# Tuning a minibinder against Transport and Golgi organisation 2

The starting design was an 89-residue helical minibinder set against Transport and Golgi organisation 2 from Flavobacteriia, or possibly one domain of it.

Target: MCILSIFIQTNGDFILTQNRDESIYRPTSPNVETREFFGRKITGPVDLNSGGTWIYYTDKYTVCVLNGGYENHSHRPPYRMSRGLVILELLKFASMDEFISEINLDGIEPFTMLMIDLKSNQKQILVWDGKQKFVENLNDEKLIVRSSSTLYNASEKLFHKEKFEELEFINYEEIYKIHQKLAMPKNEKYPIVQSTSITQIIYSGKVTNLKFCPIQI

Starting binder: LILEERVREIIRRRGLSPSEREQLERAIERQDARRAARLAMRFGLTAEEVAIFLVYIVDTDEAALLWRELQEADPGGGYFARNSAASSQ

In silico complex, binder last:
């Protein structure tokens, strides 16, 4: 449940930034951790409740998930597995293409998953709408903004995108400032939810850096 | 892990009858978040405790929408006005 942006440079360098919108009652580890899943090391923040994550990198991939597909969905619990665990299933497969074709998403709540292969520079968005997989290939696009369809309507999603289009200079600091301005505060529309953190993954010179920034009220 | 412990502690300390406890636990086991929330409200749990149950049972986007549904269905705001830890935050 998030707003994400990714700025992609022609040399394959990128800046991925994500707001996590979450319940104030759900615990999050204060620390980014390197953990092992399916024989591979991941680095990312930790959802203490599920043991999963919503954004991570490996030596091969950078991955991020948003709740929801293209549109708001009907909730039909129970779901088989949390979406923060589903994105880790990528590591069981030899490639992003194999993951997309082979993963069984029956009984999984709709989501939007950004994944990047660091060696090939292949960048894909998998959208699961609860019935079908849709794949978007990110070619030559410089700036992409996606907002979760579960808590943000079409007008709000357009507003988010327009804020990034106002940028005169695109760097990690200016992107971060926009994500701070778009952070969901304590609010009456969804009183048990607010933006709890902003995470940046910066890939430059074949080196990945992650900044996890809790939002204090 | 931490939410599960909070849920168990809430149920333990609330002094629910055996029937009330069974109904609430069954709704949680079936992941019936709407029913679990309505039972918790009927049994006198606070709005904060209801929110904890919702977030434990379903993901946060569904919990947020269901919370809003419960608020909108609350006649005159009586329950949420009296029991709302979330609205006082």
């Amino acid at each position: 449940m998030c707003i994400l942006s990714i700025f992609i440079q022609t040399n394959g360098d990128f800046i991925l930034t994500q707001n996590r919108d979450e319940s104030i009652y759900r615990p999050t580890s204060p620390n980014v951790e390197t953990r092992e899943f399916f024989g591979r090391k991941i680095t990312g923040p930790v959802d203490l409740n599920s043991g999963g994550t919503w954004i991570y990198y490996t030596d091969k991939y950078t991955v991020c998930v948003l709740n929801g597909g293209y549109e708001n969905h009907s909730h039909r619990p129970p779901y088989r597995m949390s979406r923060g665990l589903v994105i880790l299933e990528l590591l069981k497969f030899a490639s992003m293409d194999e993951f997309i074709s082979e993963i069984n998403l029956d009984g999984i709540e709709p989501f939007t998953m950004l994944m990047i292969d660091l060696k090939s520079n292949q960048k894909q968005i998998l959208v699961w709408d609860g019935k079908q997989k849709f794949v978007e290939n990110l070619n030559d696009e410089k700036l992409i903004v996606r907002s979760s369809s579960t808590l943000y309507n079409a007008s709000e999603k357009l507003f988010h995108k327009e804020k990034f289009e106002e940028l005169e200079f695109i760097n990690y600091e200016e992107i971060y400032k926009i994500h701070q301005k778009l952070a969901m505060p304590k609010n009456e529309k969804y009183p048990i939810v607010q933006s709890t953190s902003i995470t940046q993954i910066i890939y430059s010179g074949k080196v990945t850096n992650l900044k996890f920034c809790p939002i204090q009220i | 892990l931490i939410l599960e412990e909070r849920v168990r502690e809430i149920i333990r300390r609330r002094g629910l009858s055996p029937s009330e406890r069974e109904q609430l636990e069954r709704a949680i086991e079936r992941q019936d978040a709407r029913r679990a929330a309505r039972l918790a409200m009927r049994f006198g749990l606070t709005a904060e405790e209801v929110a904890i149950f919702l977030v434990y049972i379903v993901d946060t986007d569904e919990a947020a929408l269901l919370w809003r549904e419960l608020q909108e269905a609350d006649p005159g705001g009586g329950y949420f006005a009296r029991n709302s830890a979330a609205s006082s935050q």

The binder's N-terminus lay by target L48 and N49, helix 4 rested on target Y25, and helix 5 ran from target E22 and R83 toward Y190, P191 and I192. Every structure and effect here was computed, with no experimental confirmation. Each trial edited the best binder so far, called the template, and was compared with it.

## 1. L3->F, E48->L, V55->L

Binder L3 touched target R26, P27 and N49, while E48 lay on target Y25 and V55 on S23. With these edits introduced, predicted affinity fell sharply. No reliable bound arrangement emerged, so the loss could not be traced to one edit.

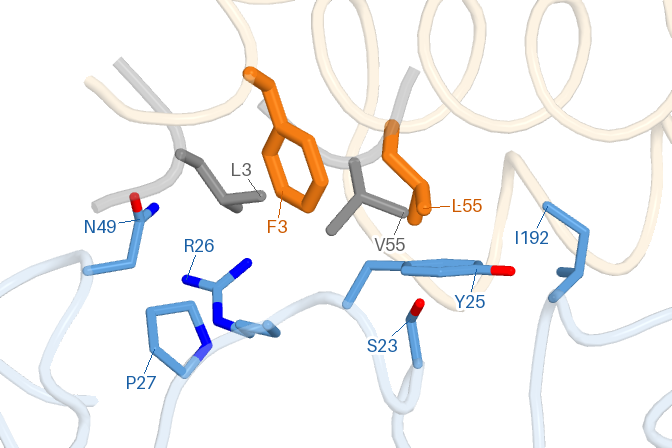
L3->F and V55->L near target S23, Y25, P27 and N49, with old side chains gray, new ones orange and target residues blue. Here and below, any dashes link polar atoms that lie close in one sampled model; the text follows the consensus of the predictions, so the two can differ.

## 2. E48->D, A51->L

Both original residues rested on target Y25. The computed verdict was strongly destabilizing for binding, and the binder could not be placed with confidence. Leucine may have crowded the ring where alanine had fitted, though the pair was not separated.

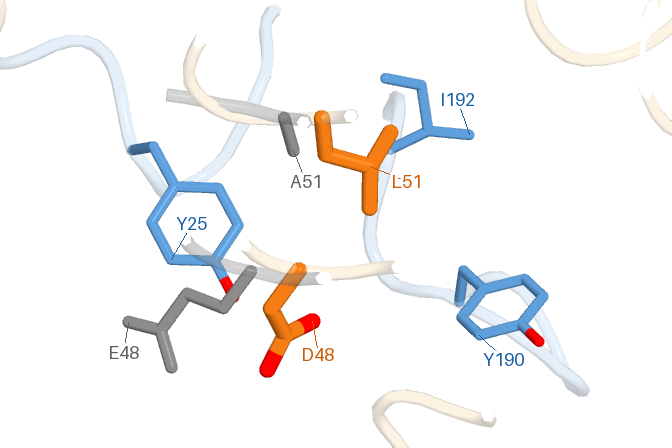
A51->L and E48->D with target Y25, Y190 and I192.

## 3. V55->L, D59->S, A85->L

V55 touched target S23, and A85 had no lasting partner. D59 formed a salt bridge with target R83 but sat near the acidic E22 and E109. The set was likely an improvement and became the template.

L55 added target Y25, S59 hydrogen-bonded to E109, and L85 covered Y25, P191 and I192. Less charge repulsion and more hydrophobic burial plausibly both helped. V55->L alone evidently did not explain trial 1.

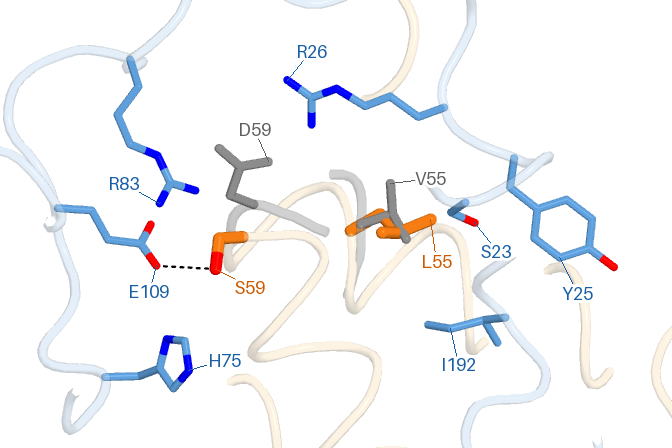
D59->S and V55->L with target S23, Y25, R83 and E109.

## 4. L3->H, T60->Y

L3 lay against target P27 and N49, and T60 hydrogen-bonded to target E22. Predicted affinity dropped steeply, leaving no trustworthy complex to inspect. Tyrosine may have been too large beside E22, but position 3 had also changed in trial 1.

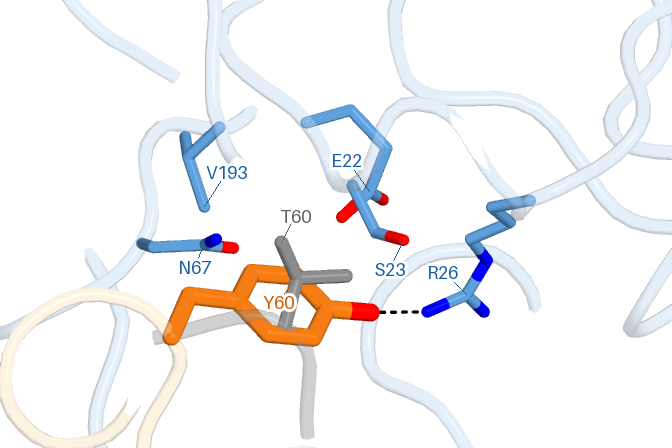
T60->Y with target E22, S23, N67 and V193.

## 5. A51->I, R68->F

A51 sat on target Y25. R68 hydrogen-bonded to target Y190 and lay against the like-charged K189. In the prediction, this pair badly weakened binding.

I51 reached target I192 as well as Y25, but F68 kept no stable contact, and binder W67 lost target P191. Either crowding at 51 or losing the arginine's contacts could have been responsible.

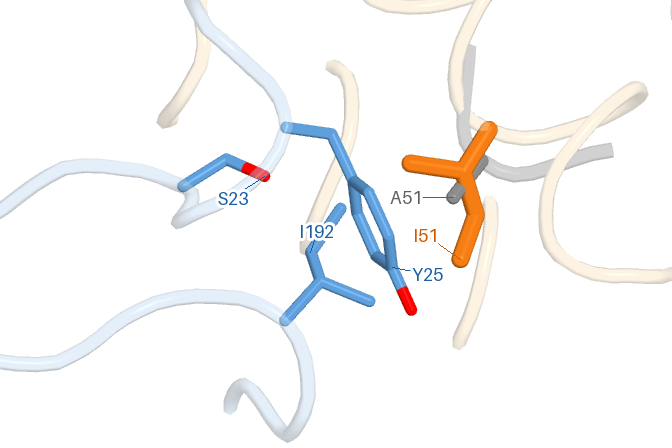
A51->I with target S23, Y25 and I192.

## 6. V58->A, L65->G

V58 grazed target P77, and L65 leaned on target L151. These edits were likely a setback.

A58 only brushed target R26, and G65 had no consistent partner. Glycine removes a hydrophobic side chain and tends to loosen helices, making it the more plausible cause.

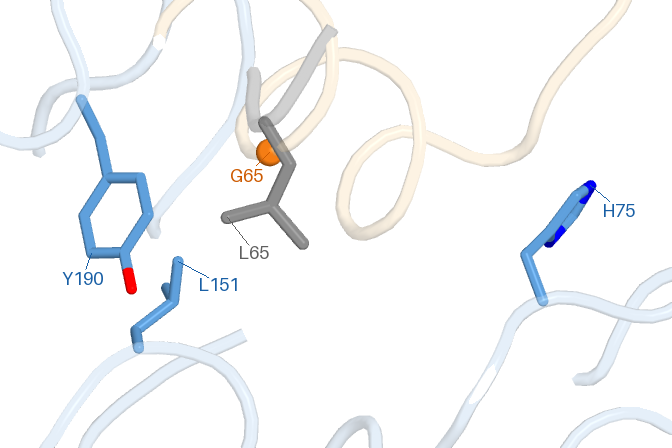
L65->G with target H75, L151 and Y190.

## 7. L1->I, I2->V, A64->F

L1 made backbone hydrogen bonds with target N49, I2 touched target P27 and L48, and A64 faced Y190. With all three changed, modelled affinity fell a long way.

F64 reached target L151, Y190 and V193, but the binder's first three residues largely let go. The bulky ring may have shifted the binder, or the terminal edits may have loosened that end directly.

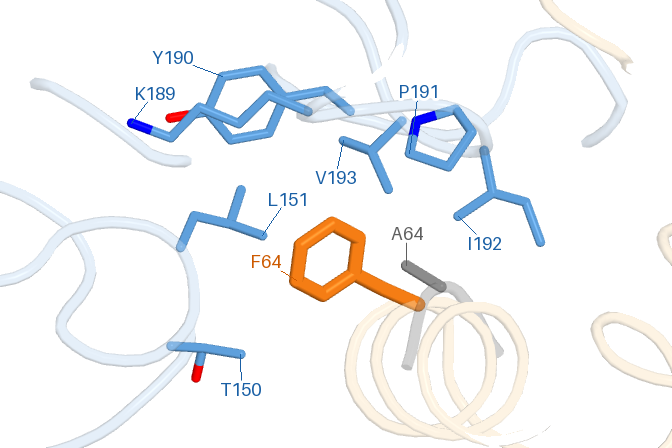
A64->F with target L151, Y190 and V193.

## 8. E62->T, W67->F

E62 lay against target H75 and P77, and W67 covered target P191 and I192. The computed verdict was stabilizing for binding, and both edits joined the template.

T62 kept its neighbors and added hydrogen bonds to target H75 and E109, while F67 retained the tryptophan's partners. A neutral hydroxyl probably suited the area around E109 better than an acid. The gain came even though binder L1 lost its bonds to target N49.

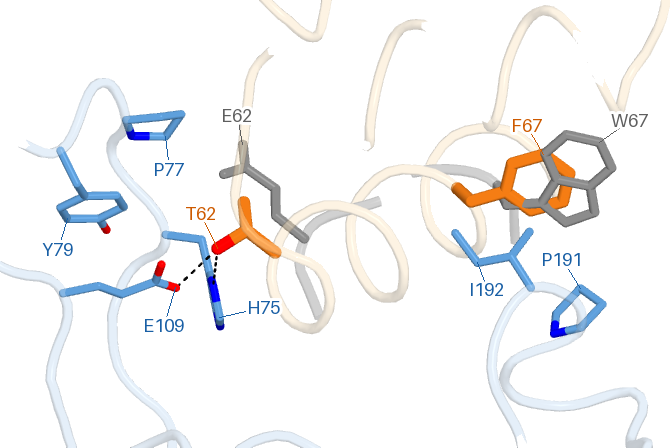
E62->T and W67->F with target H75, E109, P191 and I192.

## 9. I52->V, S87->A

I52 rested on target Y25, while S87 had no regular contact. The pair was likely a wash and was not kept.

V52 only skimmed Y25, and A87 remained unengaged, suggesting that close packing at 52 mattered little.

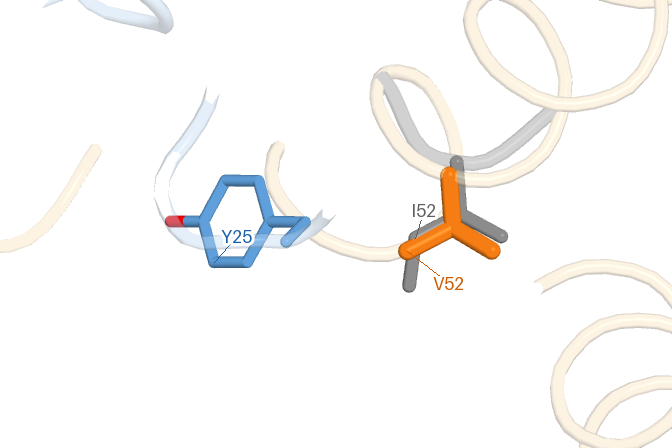
I52->V beside target Y25.

## 10. S59->E, A64->L

S59 hydrogen-bonded to target E109, and A64 touched target Y190. With these edits introduced, predicted affinity fell.

E59 formed a salt bridge with target R83 but put negative charge back beside E109. L64 spread across target Y190 through V193, while binder L55 lost I192 and L65 lost Y190. Repulsion, or bulk displacing neighboring side chains, may have outweighed the new contacts.

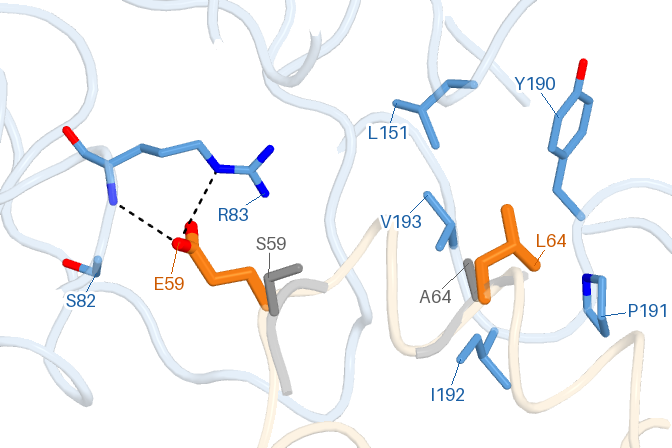
A64->L and S59->E with target R83, Y190 and I192.

## 11. L1->M, Q71->M

L1 brushed target P27, and Q71 grazed target E188 and P191. The pair came out as stabilizing for predicted binding and was carried forward.

M1 stayed peripheral, whereas M71 settled onto P191. A flexible nonpolar chain against proline is the likelier explanation, although neither edit was tried alone.

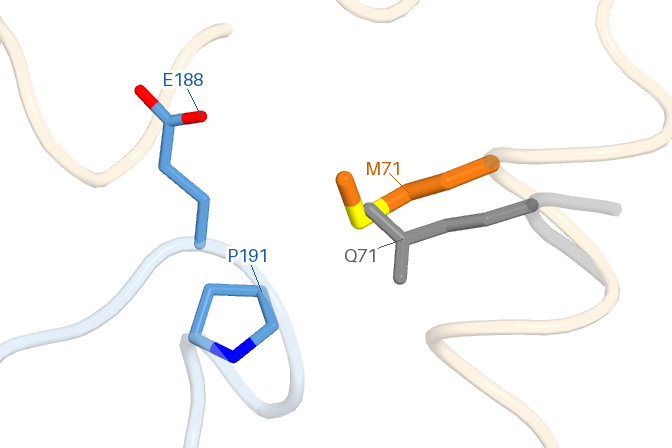
Q71->M with target E188 and P191.

## 12. E48->Q, A64->I, F67->V

E48 touched target Y25, A64 met Y190, and F67 covered P191 and I192. This combination was likely a major setback.

Q48 kept Y25 and I64 found extra partners, but V67 lost P191, and binder L65 again lost Y190. Valine probably could not replace the ring's broad face, and extra bulk at 64 once more accompanied a decline.

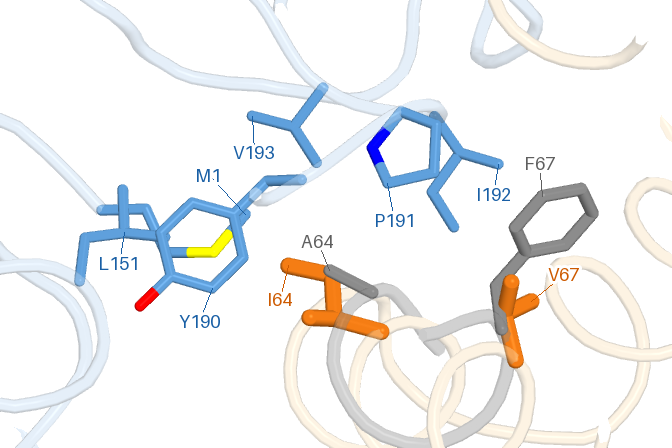
A64->I and F67->V with target Y190, P191 and I192.

## 13. E48->D, D61->E, L65->I

E48 lay on target Y25, and L65 on H75 and Y190. D61 formed a salt bridge with target R83 and a hydrogen bond with T150. Predicted affinity held steady, so the template stayed.

D48 hydrogen-bonded to Y25, E61 kept the salt bridge while moving its hydrogen bond to target N67, and I65 traded Y190 for L151. Similar chemistry apparently sufficed. Tolerance of D48 also pointed to A51->L as the problem in trial 2.

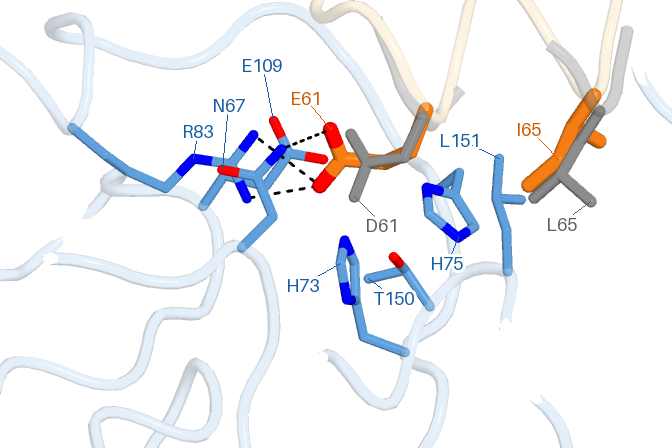
D61->E and L65->I with target N67, H75, R83 and L151.

## 14. I2->Q, D61->F

I2 touched target N49, and D61 sat among target N67, H75, R83 and T150. The modelled effect was heavily destabilizing for binding.

Q2 made only glancing contacts. F61 lay against target T150, L151, Y190 and V193, without the salt bridge or hydrogen bond. Losing those polar interactions was probably the larger cost.

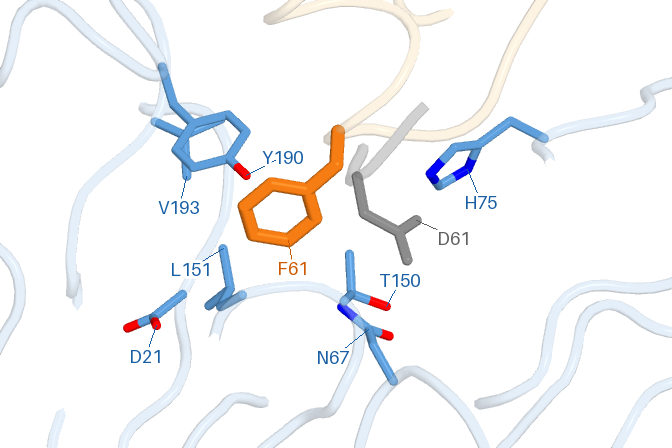
D61->F with target N67, T150, L151 and Y190.

## 15. R38->E, E48->D, D61->E

R38 had no persistent target contact, E48 touched target Y25, and D61 paired with target R83. These edits likely made little difference and were not kept.

E38 found no partner either, and D48 and E61 behaved as in trial 13, again suggesting that either acid could serve at both positions.

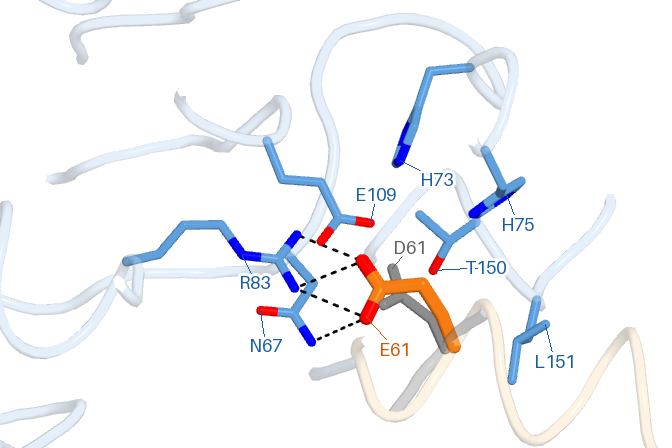
D61->E with target N67, R83, E109 and T150.

## 16. L55->G, L65->S, A86->S

L55 touched target S23, Y25 and I192, L65 met H75 and Y190, and the backbone of A86 hydrogen-bonded to K186. With these edits introduced, predicted affinity plunged.

G55 merely brushed target R26, S65 kept only H75, and S86 lost the hydrogen bond. Stripping two leucines probably hollowed out the hydrophobic interface.

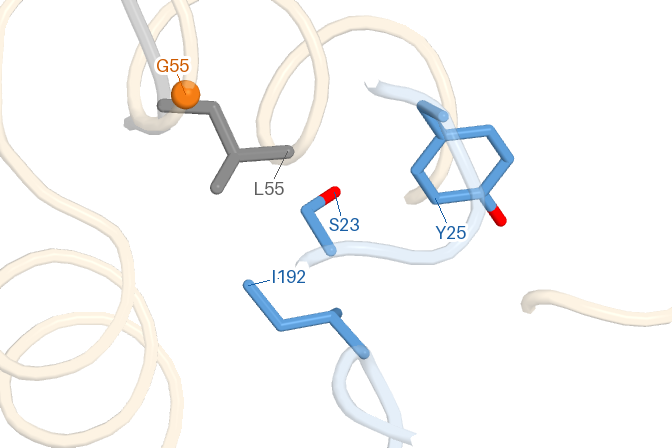
L55->G with target S23, Y25 and I192.

## The final design and what the target wants

The best design was the template from trial 11, carrying L1->M, V55->L, D59->S, E62->T, W67->F, Q71->M and A85->L. Its interface was confidently modelled, and it was predicted to bind far better than the start.

Final binder: MILEERVREIIRRRGLSPSEREQLERAIERQDARRAARLAMRFGLTAEEVAIFLLYIVSTDTAALLFRELMEADPGGGYFARNSLASSQ

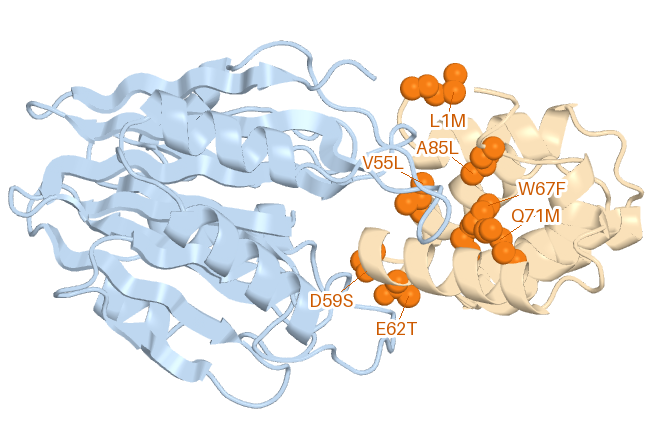
The final complex, with the target pale blue, the binder pale orange and side chains that differ from the start as orange spheres.

The predictions favored nonpolar cover over target Y25, P191 and I192, supplied by binder L55, F67, M71 and L85, with leucine or isoleucine at 65 beside target H75. At the polar site, they favored an acid at binder 61 for target R83, flanked by small hydroxyl residues: S59 near target E109, T60 on E22 and T62 on H75.

They disfavored variants that enlarged binder A51 or A64, shrank 55, 65 or 67 to a small residue, put an aromatic at 60, 61 or 68, replaced L3, or returned an acid to 59. Since edits always came in groups, these are patterns rather than isolated effects. Additional contacts often accompanied weaker predicted binding, so the preference appeared to be for covering the hydrophobic patch while keeping the closely packed alanines small.